# Designing a nanobody against a ribonuclease P protein

A surface rich in lysine and arginine poses a particular chemical problem. These side chains end in positive charges, but their stems are long, flexible and greasy, so a binder can pair with the tips, lie against the stems or reach past them to the backbone. The site studied here, on the ribonuclease P protein component from Candidatus Woesebacteria, mixed such residues with hydrophobic ones on neighbouring strands. The binder was a nanobody of 122 residues. All structures were computer models, and the effects on binding were predicted from their interfaces rather than measured.

Target sequence: MALSFAHKIETPFGIEKVKKEGKIYQSENFGVAVLKRSDSGVSKFAVVVSNKISKLAVNRNRIKRAITDALRINLKKAPEGYDLVFLTKRSILIKTTEEVVKEVKSFLEKTSFNNNFK

Starting nanobody: QVQLQESGGGSVQAGGSLKLSCAASGRTSSIKTMGWFRQAPGQDREFVATIAGGVFTDYADSVKGRFTISRDNAKNTGYLQMNSLKPEDTAVYYCAAGDGLGFYDEDEYDYWGQGTQVTVSS

Computed backbone of the complex, before any changes:
Amino acid sequence: MALSFAHKIETPFGIEKVKKEGKIYQSENFGVAVLKRSDSGVSKFAVVVSNKISKLAVNRNRIKRAITDALRINLKKAPEGYDLVFLTKRSILIKTTEEVVKEVKSFLEKTSFNNNFK
Amino acid sequence: QVQLQESGGGSVQAGGSLKLSCAASGRTSSIKTMGWFRQAPGQDREFVATIAGGVFTDYADSVKGRFTISRDNAKNTGYLQMNSLKPEDTAVYYCAAGDGLGFYDEDEYDYWGQGTQVTVSS
């Protein structure tokens, strides 16, 4: 995992706030809860892979790493001032790492281009 | 604060269809997620389907392709269209609603209906 500390949602409370107050956007294999912050700092991320999706930590960690690597590579595509929580769907388990990375990239490109974050 | 009332349950032969409704009342503007769970006799309650933000949906593997969850915000009502029903779908179906974006675990849902019986005969 390679996201810098500055780009991580720092606390479980911060993650829960996004899940309660944020707006959900859908991709094929995940949703993204998005909450606008009051500041204009860098966007921050978290990735949640429920135990209900897979009880095996190796599966959950592979998916989490694929999403966080895609986020690190594509940080410039995210608008500033947002907290984003990636919430995986059950269908993500059968996807390869490459498919997950491509989907994250596509989501960020489409969402930023369409101003959904603004 | 939020009350949920299921309807539309009943008996049907295998291969048939039913549409469940879940009417929400009270502080319905706080509802971000609606879900359906079911419990067969002697079994734990299990996840069936979830809908959030009007666009995010997911389903249990056992019902995917046969069931469709939807929500009409103007009517404060969620729906579960159940097609190609099997005897294994026999259960009490519970509507659930939450003020946050959690989908699969029962404890992520804050409000629950009383349940409606669905019985599928072979």

Residues are numbered sequentially along each chain, not by an antibody scheme. Each candidate was made from, and compared with, the best design so far, called the working design. Changes always refer to the nanobody.

## Phe56Gln/Thr57Leu/Leu101Asp

In CDR2, Phe56 lay against target Ile24, Gly31 and Lys89, while the backbone of Thr57 hydrogen-bonded to target Gln26 and Lys89. In CDR3, Leu101 touched target Lys19, Ile24 and Ala33 and shared a backbone hydrogen bond with Lys19. Replacing all three decreased predicted affinity sharply, and the starting design was kept. The candidate could not be placed reliably. Putting polar groups against a hydrophobic patch was probably costly, though no single change can be blamed.

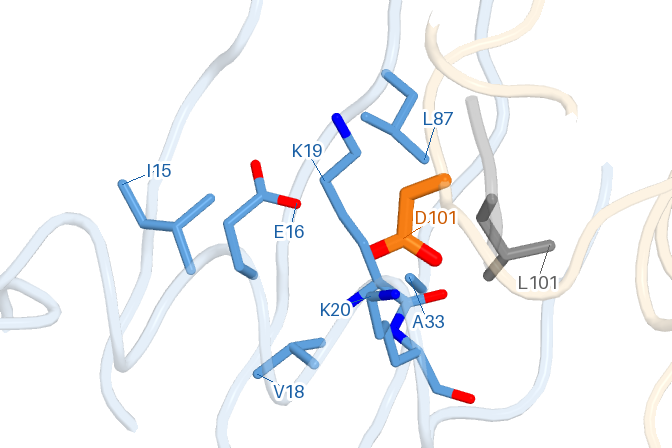
Leu101Asp overlaid on the earlier pose near target Lys19, Ala33 and Leu87, with the old side chain gray, the new one orange and target residues blue. These views use one predicted model apiece and draw its polar contacts as dashes; some don't hold up in repeat predictions, and the text doesn't count them.

## Val55Asn/Phe56Gln/Thr57Ala

These changes fell together in CDR2, where the backbones of Val55 and Thr57 bonded to target Gln26 and the Phe56 ring met target Ile24. The candidate was predicted to bind much more weakly and was dropped. Its position on the target was uncertain; lost hydrophobic surface and an altered loop shape were both possible causes.

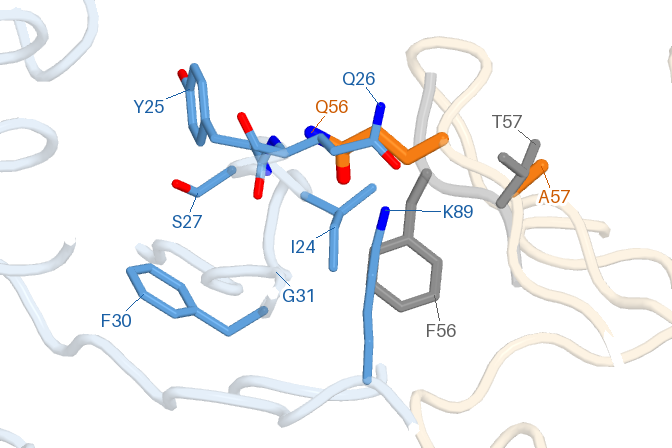
Phe56Gln and Thr57Ala overlaid on the earlier pose, with target Ile24, Gln26, Gly31 and Lys89.

## Thr57Val

Valine has nearly the shape of threonine, with a methyl in place of the hydroxyl. Here it replaced the residue whose backbone bonded to target Gln26 and Lys89. Predicted affinity decreased, so threonine stayed. Val57 kept only the Gln26 bond, Leu101 lost its backbone bond to target Lys19, and the nanobody's Glu108 approached the like-charged target Glu16. The hydroxyl may have helped to position the loop.

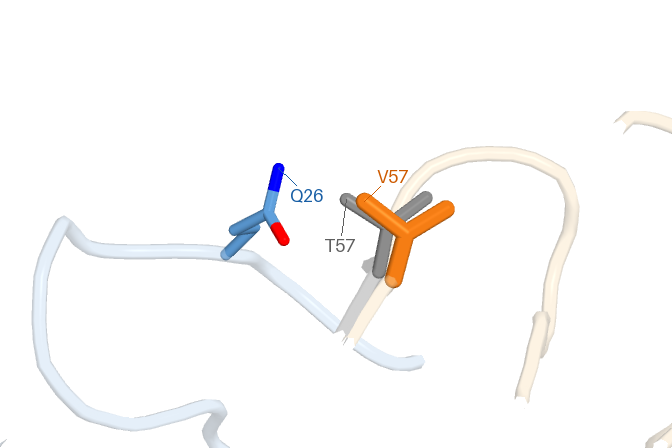
Thr57Val beside target Gln26.

## Asp58Leu/Gly100Tyr/Tyr104Arg

Asp58 in CDR2 touched target Lys89 and Arg90 and bonded to the Arg90 backbone. In CDR3, Gly100 grazed target Lys19 and Lys20, while Tyr104 rested on target Lys52, Ile53 and Arg90 and bonded to the Thr88 backbone. A large drop in predicted affinity ruled out the combination. No dependable complex emerged. Removing an acid and adding a base plausibly suited this positive surface poorly.

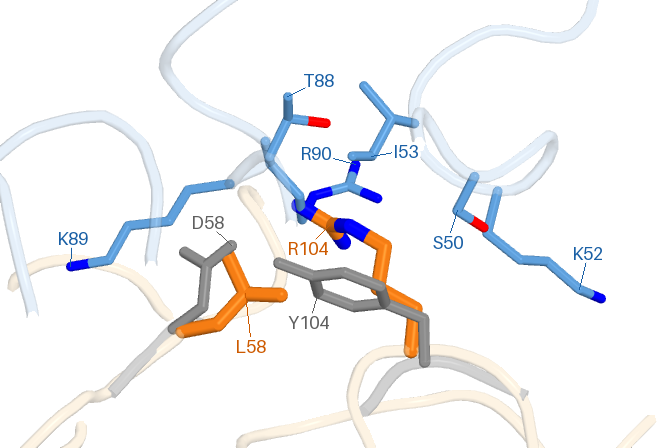
Tyr104Arg and Asp58Leu overlaid on the earlier pose, with target Lys52, Ile53, Lys89 and Arg90.

## Phe56Asn

A small amide replaced the ring lying against target Ile24, Gly31 and Lys89. The nanobody was predicted to bind far more weakly, and Phe56 was retained. Although no reliable pose was found, this single change implicated position 56 directly. Glycine has no side chain, so target Gly31 probably left a space that a broad ring could cover and asparagine could not.

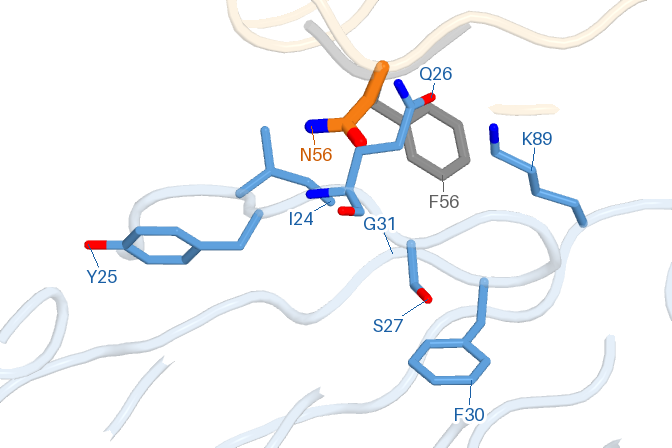
Phe56Asn overlaid on the earlier pose, with target Ile24, Gly31 and Lys89.

## Phe103Arg

Phe103 in CDR3 rested against target Leu87. With arginine there, predicted affinity decreased greatly, and the change was discarded. The model gave no trustworthy arrangement, but a long cation would be expected to fit badly beside a leucine surrounded by basic residues.

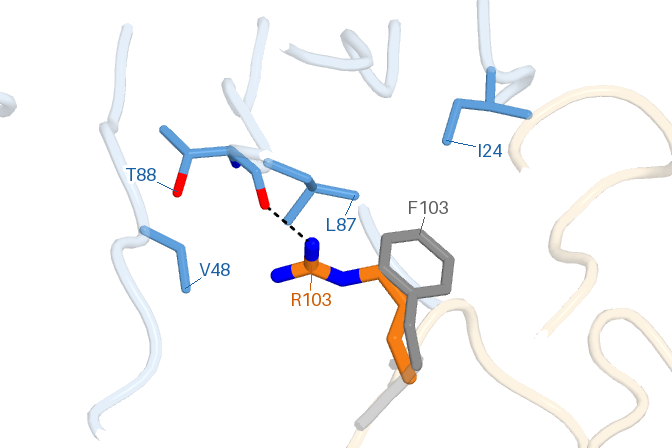
Phe103Arg near target Ile24, Val48, Leu87 and Thr88.

## Thr57Glu/Tyr59Arg/Phe103Ser

Thr57 supplied backbone bonds to target Gln26 and Lys89, its CDR2 neighbour Tyr59 only brushed target Arg90, and Phe103 covered target Leu87. This candidate was predicted to bind much more weakly, leaving the working design unchanged. Without a credible pose, the effects of adding charges and removing rings could not be separated.

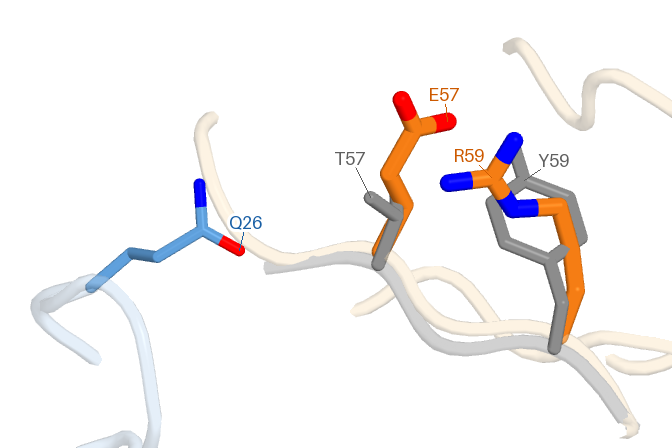
Thr57Glu and Tyr59Arg overlaid on the earlier pose, with target Gln26.

## Phe103Ile

The ring against target Leu87 became a branched aliphatic side chain. Predicted affinity decreased, and phenylalanine remained. Ile103 made no consistent contact with the target. Leu101 picked up contact with Leu87 but lost its backbone bond to target Lys19. Hydrophobicity alone seemed insufficient at position 103, where the reach or flatness of a ring may have mattered.

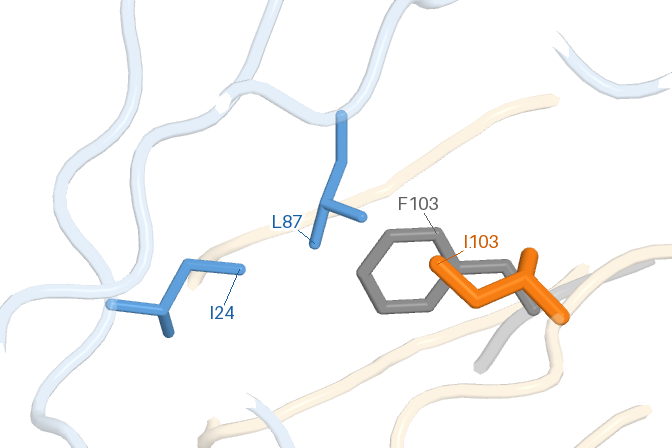
Phe103Ile near target Ile24 and Leu87.

## Leu101Pro

Leu101 used its side chain against target Lys19, Ile24 and Ala33, and its backbone to bond with Lys19. The proline version was predicted to bind more weakly and was set aside. Pro101 touched target Lys19, Ile24 and Leu87, but the backbone bond disappeared, as did the salt bridge from the nanobody's Glu108 to Lys19. Proline lacks an amide hydrogen and restricts the chain, either of which could explain the lost backbone pairing.

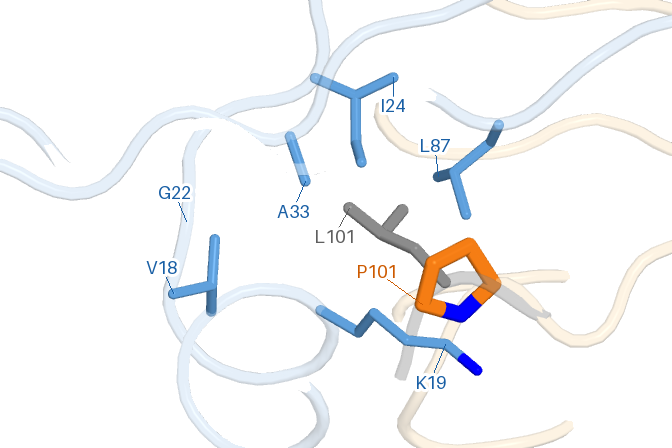
Leu101Pro among target Lys19, Ile24, Ala33 and Leu87.

## Thr57Leu

Leucine brought a larger nonpolar side chain to the position whose backbone bonded to target Gln26 and Lys89. Predicted affinity decreased, so the change was not kept. As with valine, only the Gln26 bond survived and Leu101 lost its backbone bond to target Lys19; the Glu108 salt bridge to Lys19 also went. The similar losses suggested that threonine helped to seat the nanobody as a whole.

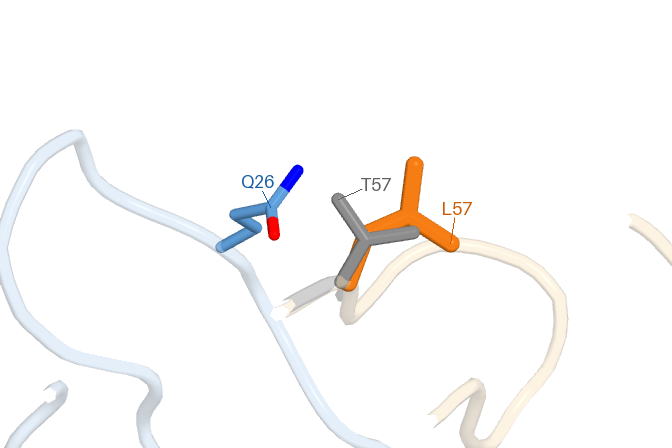
Thr57Leu beside target Gln26.

## Lys32Arg/Tyr59Lys/Asp99Leu

Lys32 in CDR1 touched target Lys20 and Glu21 and bonded to the Gly22 backbone. Tyr59 lay just within reach of target Arg90, and Asp99 in CDR3 formed a salt bridge with target Lys20. Predicted affinity increased, and this candidate became the working design.

Arg32 bonded to the backbone of target Lys19, Lys20 and Gly22, while Lys59 and Leu99 made only marginal contact. Carbonyls exposed at the end of a helix suit arginine's several hydrogen-bond donors. That may have outweighed the lost salt bridge, although the changes were never tested separately.

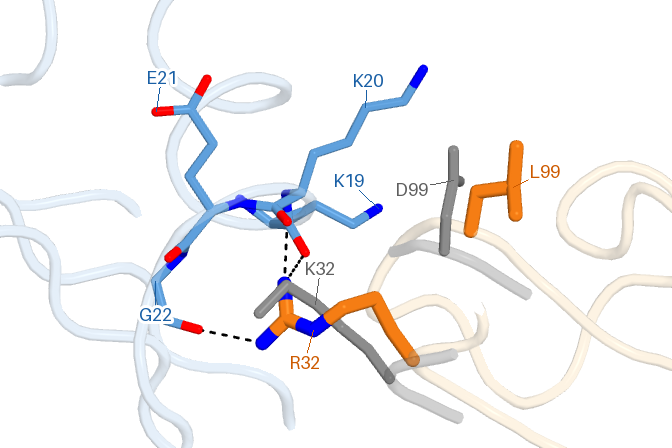
Lys32Arg and Asp99Leu with target Lys19, Lys20, Glu21 and Gly22.

## Phe56Ser/Leu101Tyr/Gly102Lys

Phe56 still met target Ile24, Gly31 and Lys89. Leu101 now touched target Lys19, Ile24 and Leu87, with its backbone bond intact, and Gly102 skimmed Lys19. The candidate was predicted to bind far more weakly and was abandoned. It had no well-defined pose. Loss of the ring, crowding at position 101 and repulsion between lysines could each have contributed.

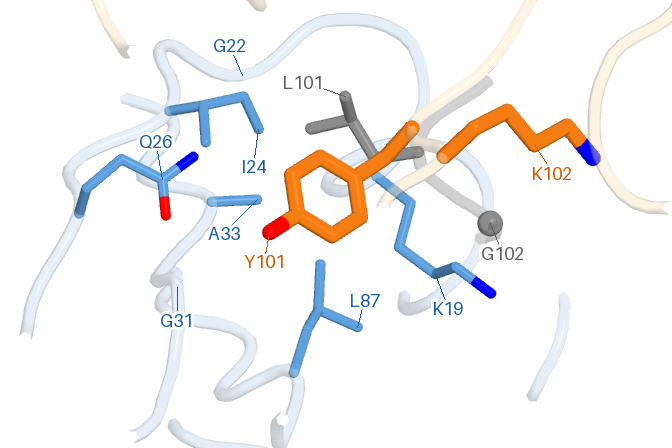
Leu101Tyr and Gly102Lys near target Lys19, Ile24, Ala33 and Leu87.

## Phe103His

Histidine offered a smaller, more polar ring in place of the phenylalanine on target Leu87. The nanobody was predicted to bind more tightly, and His103 was carried forward. It lay against target Lys89 instead. Arg32 and Val55 gained contact with target Ile24 as Phe56 lost it, and the bonds from Asp58 and Tyr104 to the backbone of target Arg90 and Thr88, respectively, disappeared. A compact, largely neutral ring may have fitted better than phenylalanine, isoleucine or arginine, but such mixed shifts did not clearly explain the gain.

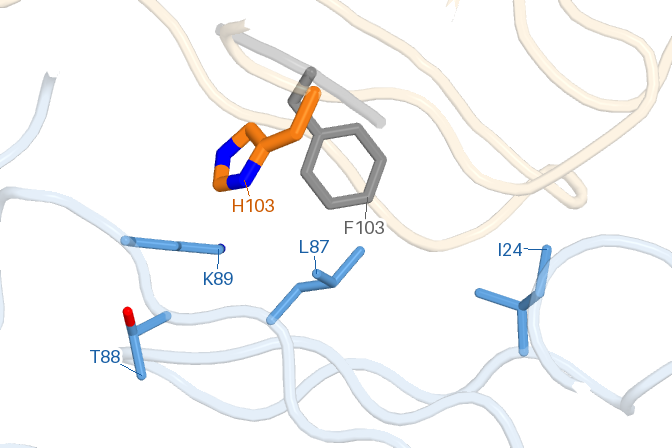
Phe103His with target Ile24, Leu87, Thr88 and Lys89.

## Phe56Pro

Phe56 now rested on target Gly31 and Lys89. Exchanging it for proline decreased predicted affinity, and the working design stood. Pro56 had no steady partner, Val55 left target Ile24, and Arg32 lost its bond to the target Lys19 backbone. New contacts from Leu101 and His103 apparently did not compensate. Proline's small ring was presumably too short to cover the strand.

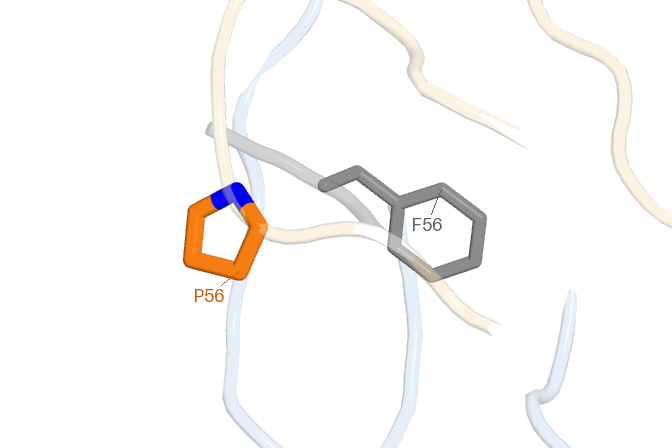
Phe56Pro, with the old binder overlaid on the new pose and no target residue close enough to be drawn.

## Leu101Pro alongside Arg32 and His103

In the updated design, Leu101 still paired with the backbone of target Lys19 and touched Lys19, Ile24 and Leu87. This time proline brought a steep decrease in predicted affinity, and leucine was kept. No reliable complex was obtained. The backbone pairing was again the likely casualty, though why the penalty grew was unclear.

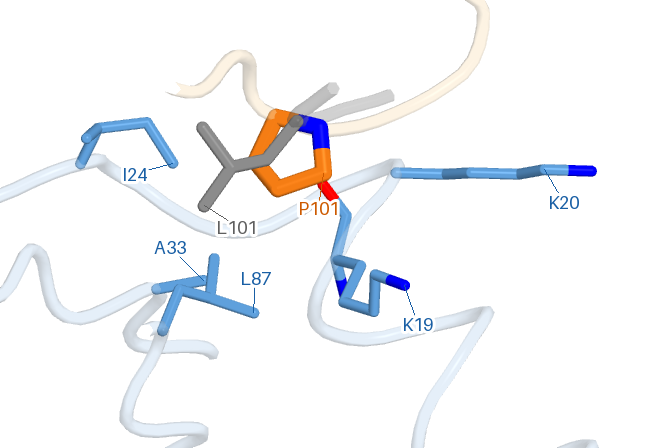
Leu101Pro near target Lys19, Lys20, Ile24 and Leu87.

## Val55Thr/Phe56Glu/Tyr104Asp

Val55 touched target Ile24 and Tyr25 and bonded through its backbone to Gln26, while Phe56 covered target Gly31 and Lys89. Tyr104 lay on target Lys52, Ile53 and Lys89 and bonded to the Arg90 backbone. The candidate was predicted to bind much more weakly and was rejected. Its placement was unresolved. Acids might seem natural partners for a basic surface, but here they probably could not replace rings resting on lysine stems.

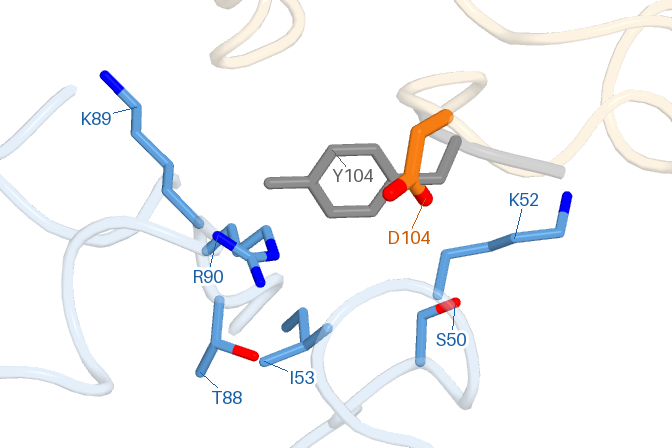
Tyr104Asp overlaid on the earlier pose, with target Lys52, Ile53, Lys89 and Arg90.

## Leu99Phe

Leu99 sat at the edge of the interface, scarcely reaching target Lys20. With phenylalanine there, predicted affinity decreased, so leucine stayed. Phe99 was equally peripheral, and Val55 lost contact with target Tyr25. The contacts offered little explanation.

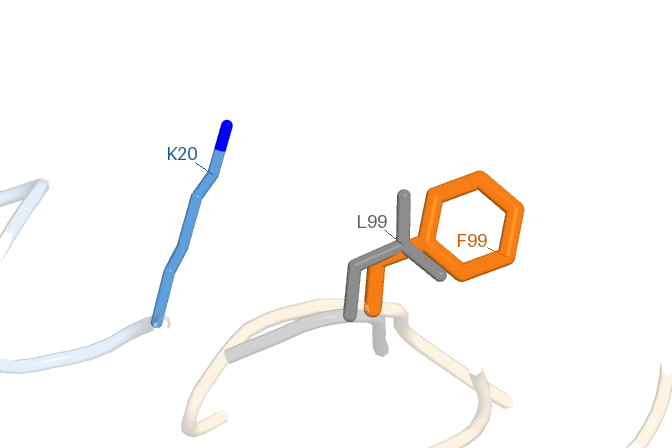
Leu99Phe beside target Lys20.

## Leu99Gln

The same leucine, in glancing contact with target Lys20, became a polar amide. This version was predicted to bind far more weakly and was not adopted. Gln99 remained marginal, but Leu101 lost its backbone bond to target Lys19 and His103 left target Lys89, while Asp58 and Tyr104 gained contacts with target Arg90. Position 99 may therefore have acted through the shape of CDR3, which leucine supported better than glutamine or phenylalanine.

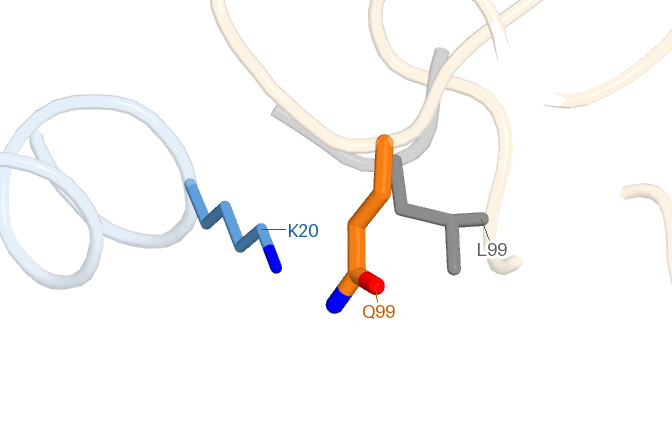
Leu99Gln beside target Lys20.

## Gly100Ser

Gly100 had only slight contact with target Lys19 and Lys20. Serine increased predicted affinity and entered the working design. Ser100 hydrogen-bonded to target Glu16 and nestled against both lysines. Phe56 regained target Ile24, although Arg32, Val55 and Leu101 each gave up some contact. A small hydroxyl side chain probably filled a gap and reached a new partner without crowding the helix.

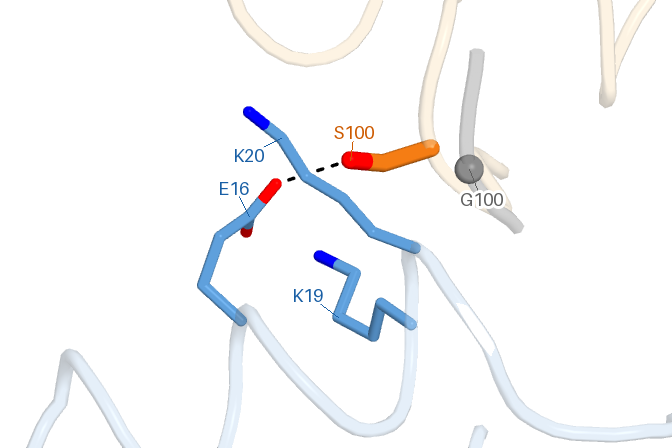
Gly100Ser with target Glu16, Lys19 and Lys20.

## What this target wants from a binder

The best design overall carried Lys32Arg/Tyr59Lys/Asp99Leu/Gly100Ser/Phe103His. It was predicted to bind far more tightly than the starting nanobody, with a confidently modelled interface.

Final nanobody: QVQLQESGGGSVQAGGSLKLSCAASGRTSSIRTMGWFRQAPGQDREFVATIAGGVFTDKADSVKGRFTISRDNAKNTGYLQMNSLKPEDTAVYYCAAGLSLGHYDEDEYDYWGQGTQVTVSS

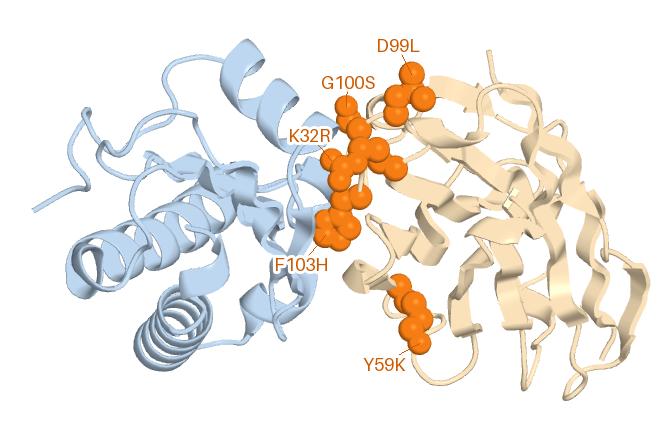
The whole final complex, with the target pale blue, the binder pale orange and side chains that differ from the start shown as orange spheres.

Along the target's helix, the predictions favored Ser100 bonding to Glu16 and Leu101 pairing with the Lys19 backbone while touching Ile24. Leucine at 99 appeared to help indirectly. Arg32 supplied hydrogen bonds to the helix end, though its benefit was never isolated.

Over the target's strands and the nearby basic residues, the predictions favored Phe56 on Ile24, Gly31 and Lys89, threonine at 57, and histidine's compact ring at 103. Tyr104 stayed against target Lys52, Ile53 and Lys89, but was only ever replaced along with other residues. The nanobody's Asp61, Asp105 and Glu108 formed salt bridges with target Arg90, Lys52 and Lys19, respectively, and were never varied.

The predictions argued against giving up the aromatic ring at 56, and against valine or leucine at 57, phenylalanine or glutamine at 99, proline at 101, and arginine or isoleucine at 103. Overall they favored rings on the lysine stems, acids at the charged tips and well-placed hydrogen bonds to the target's backbone.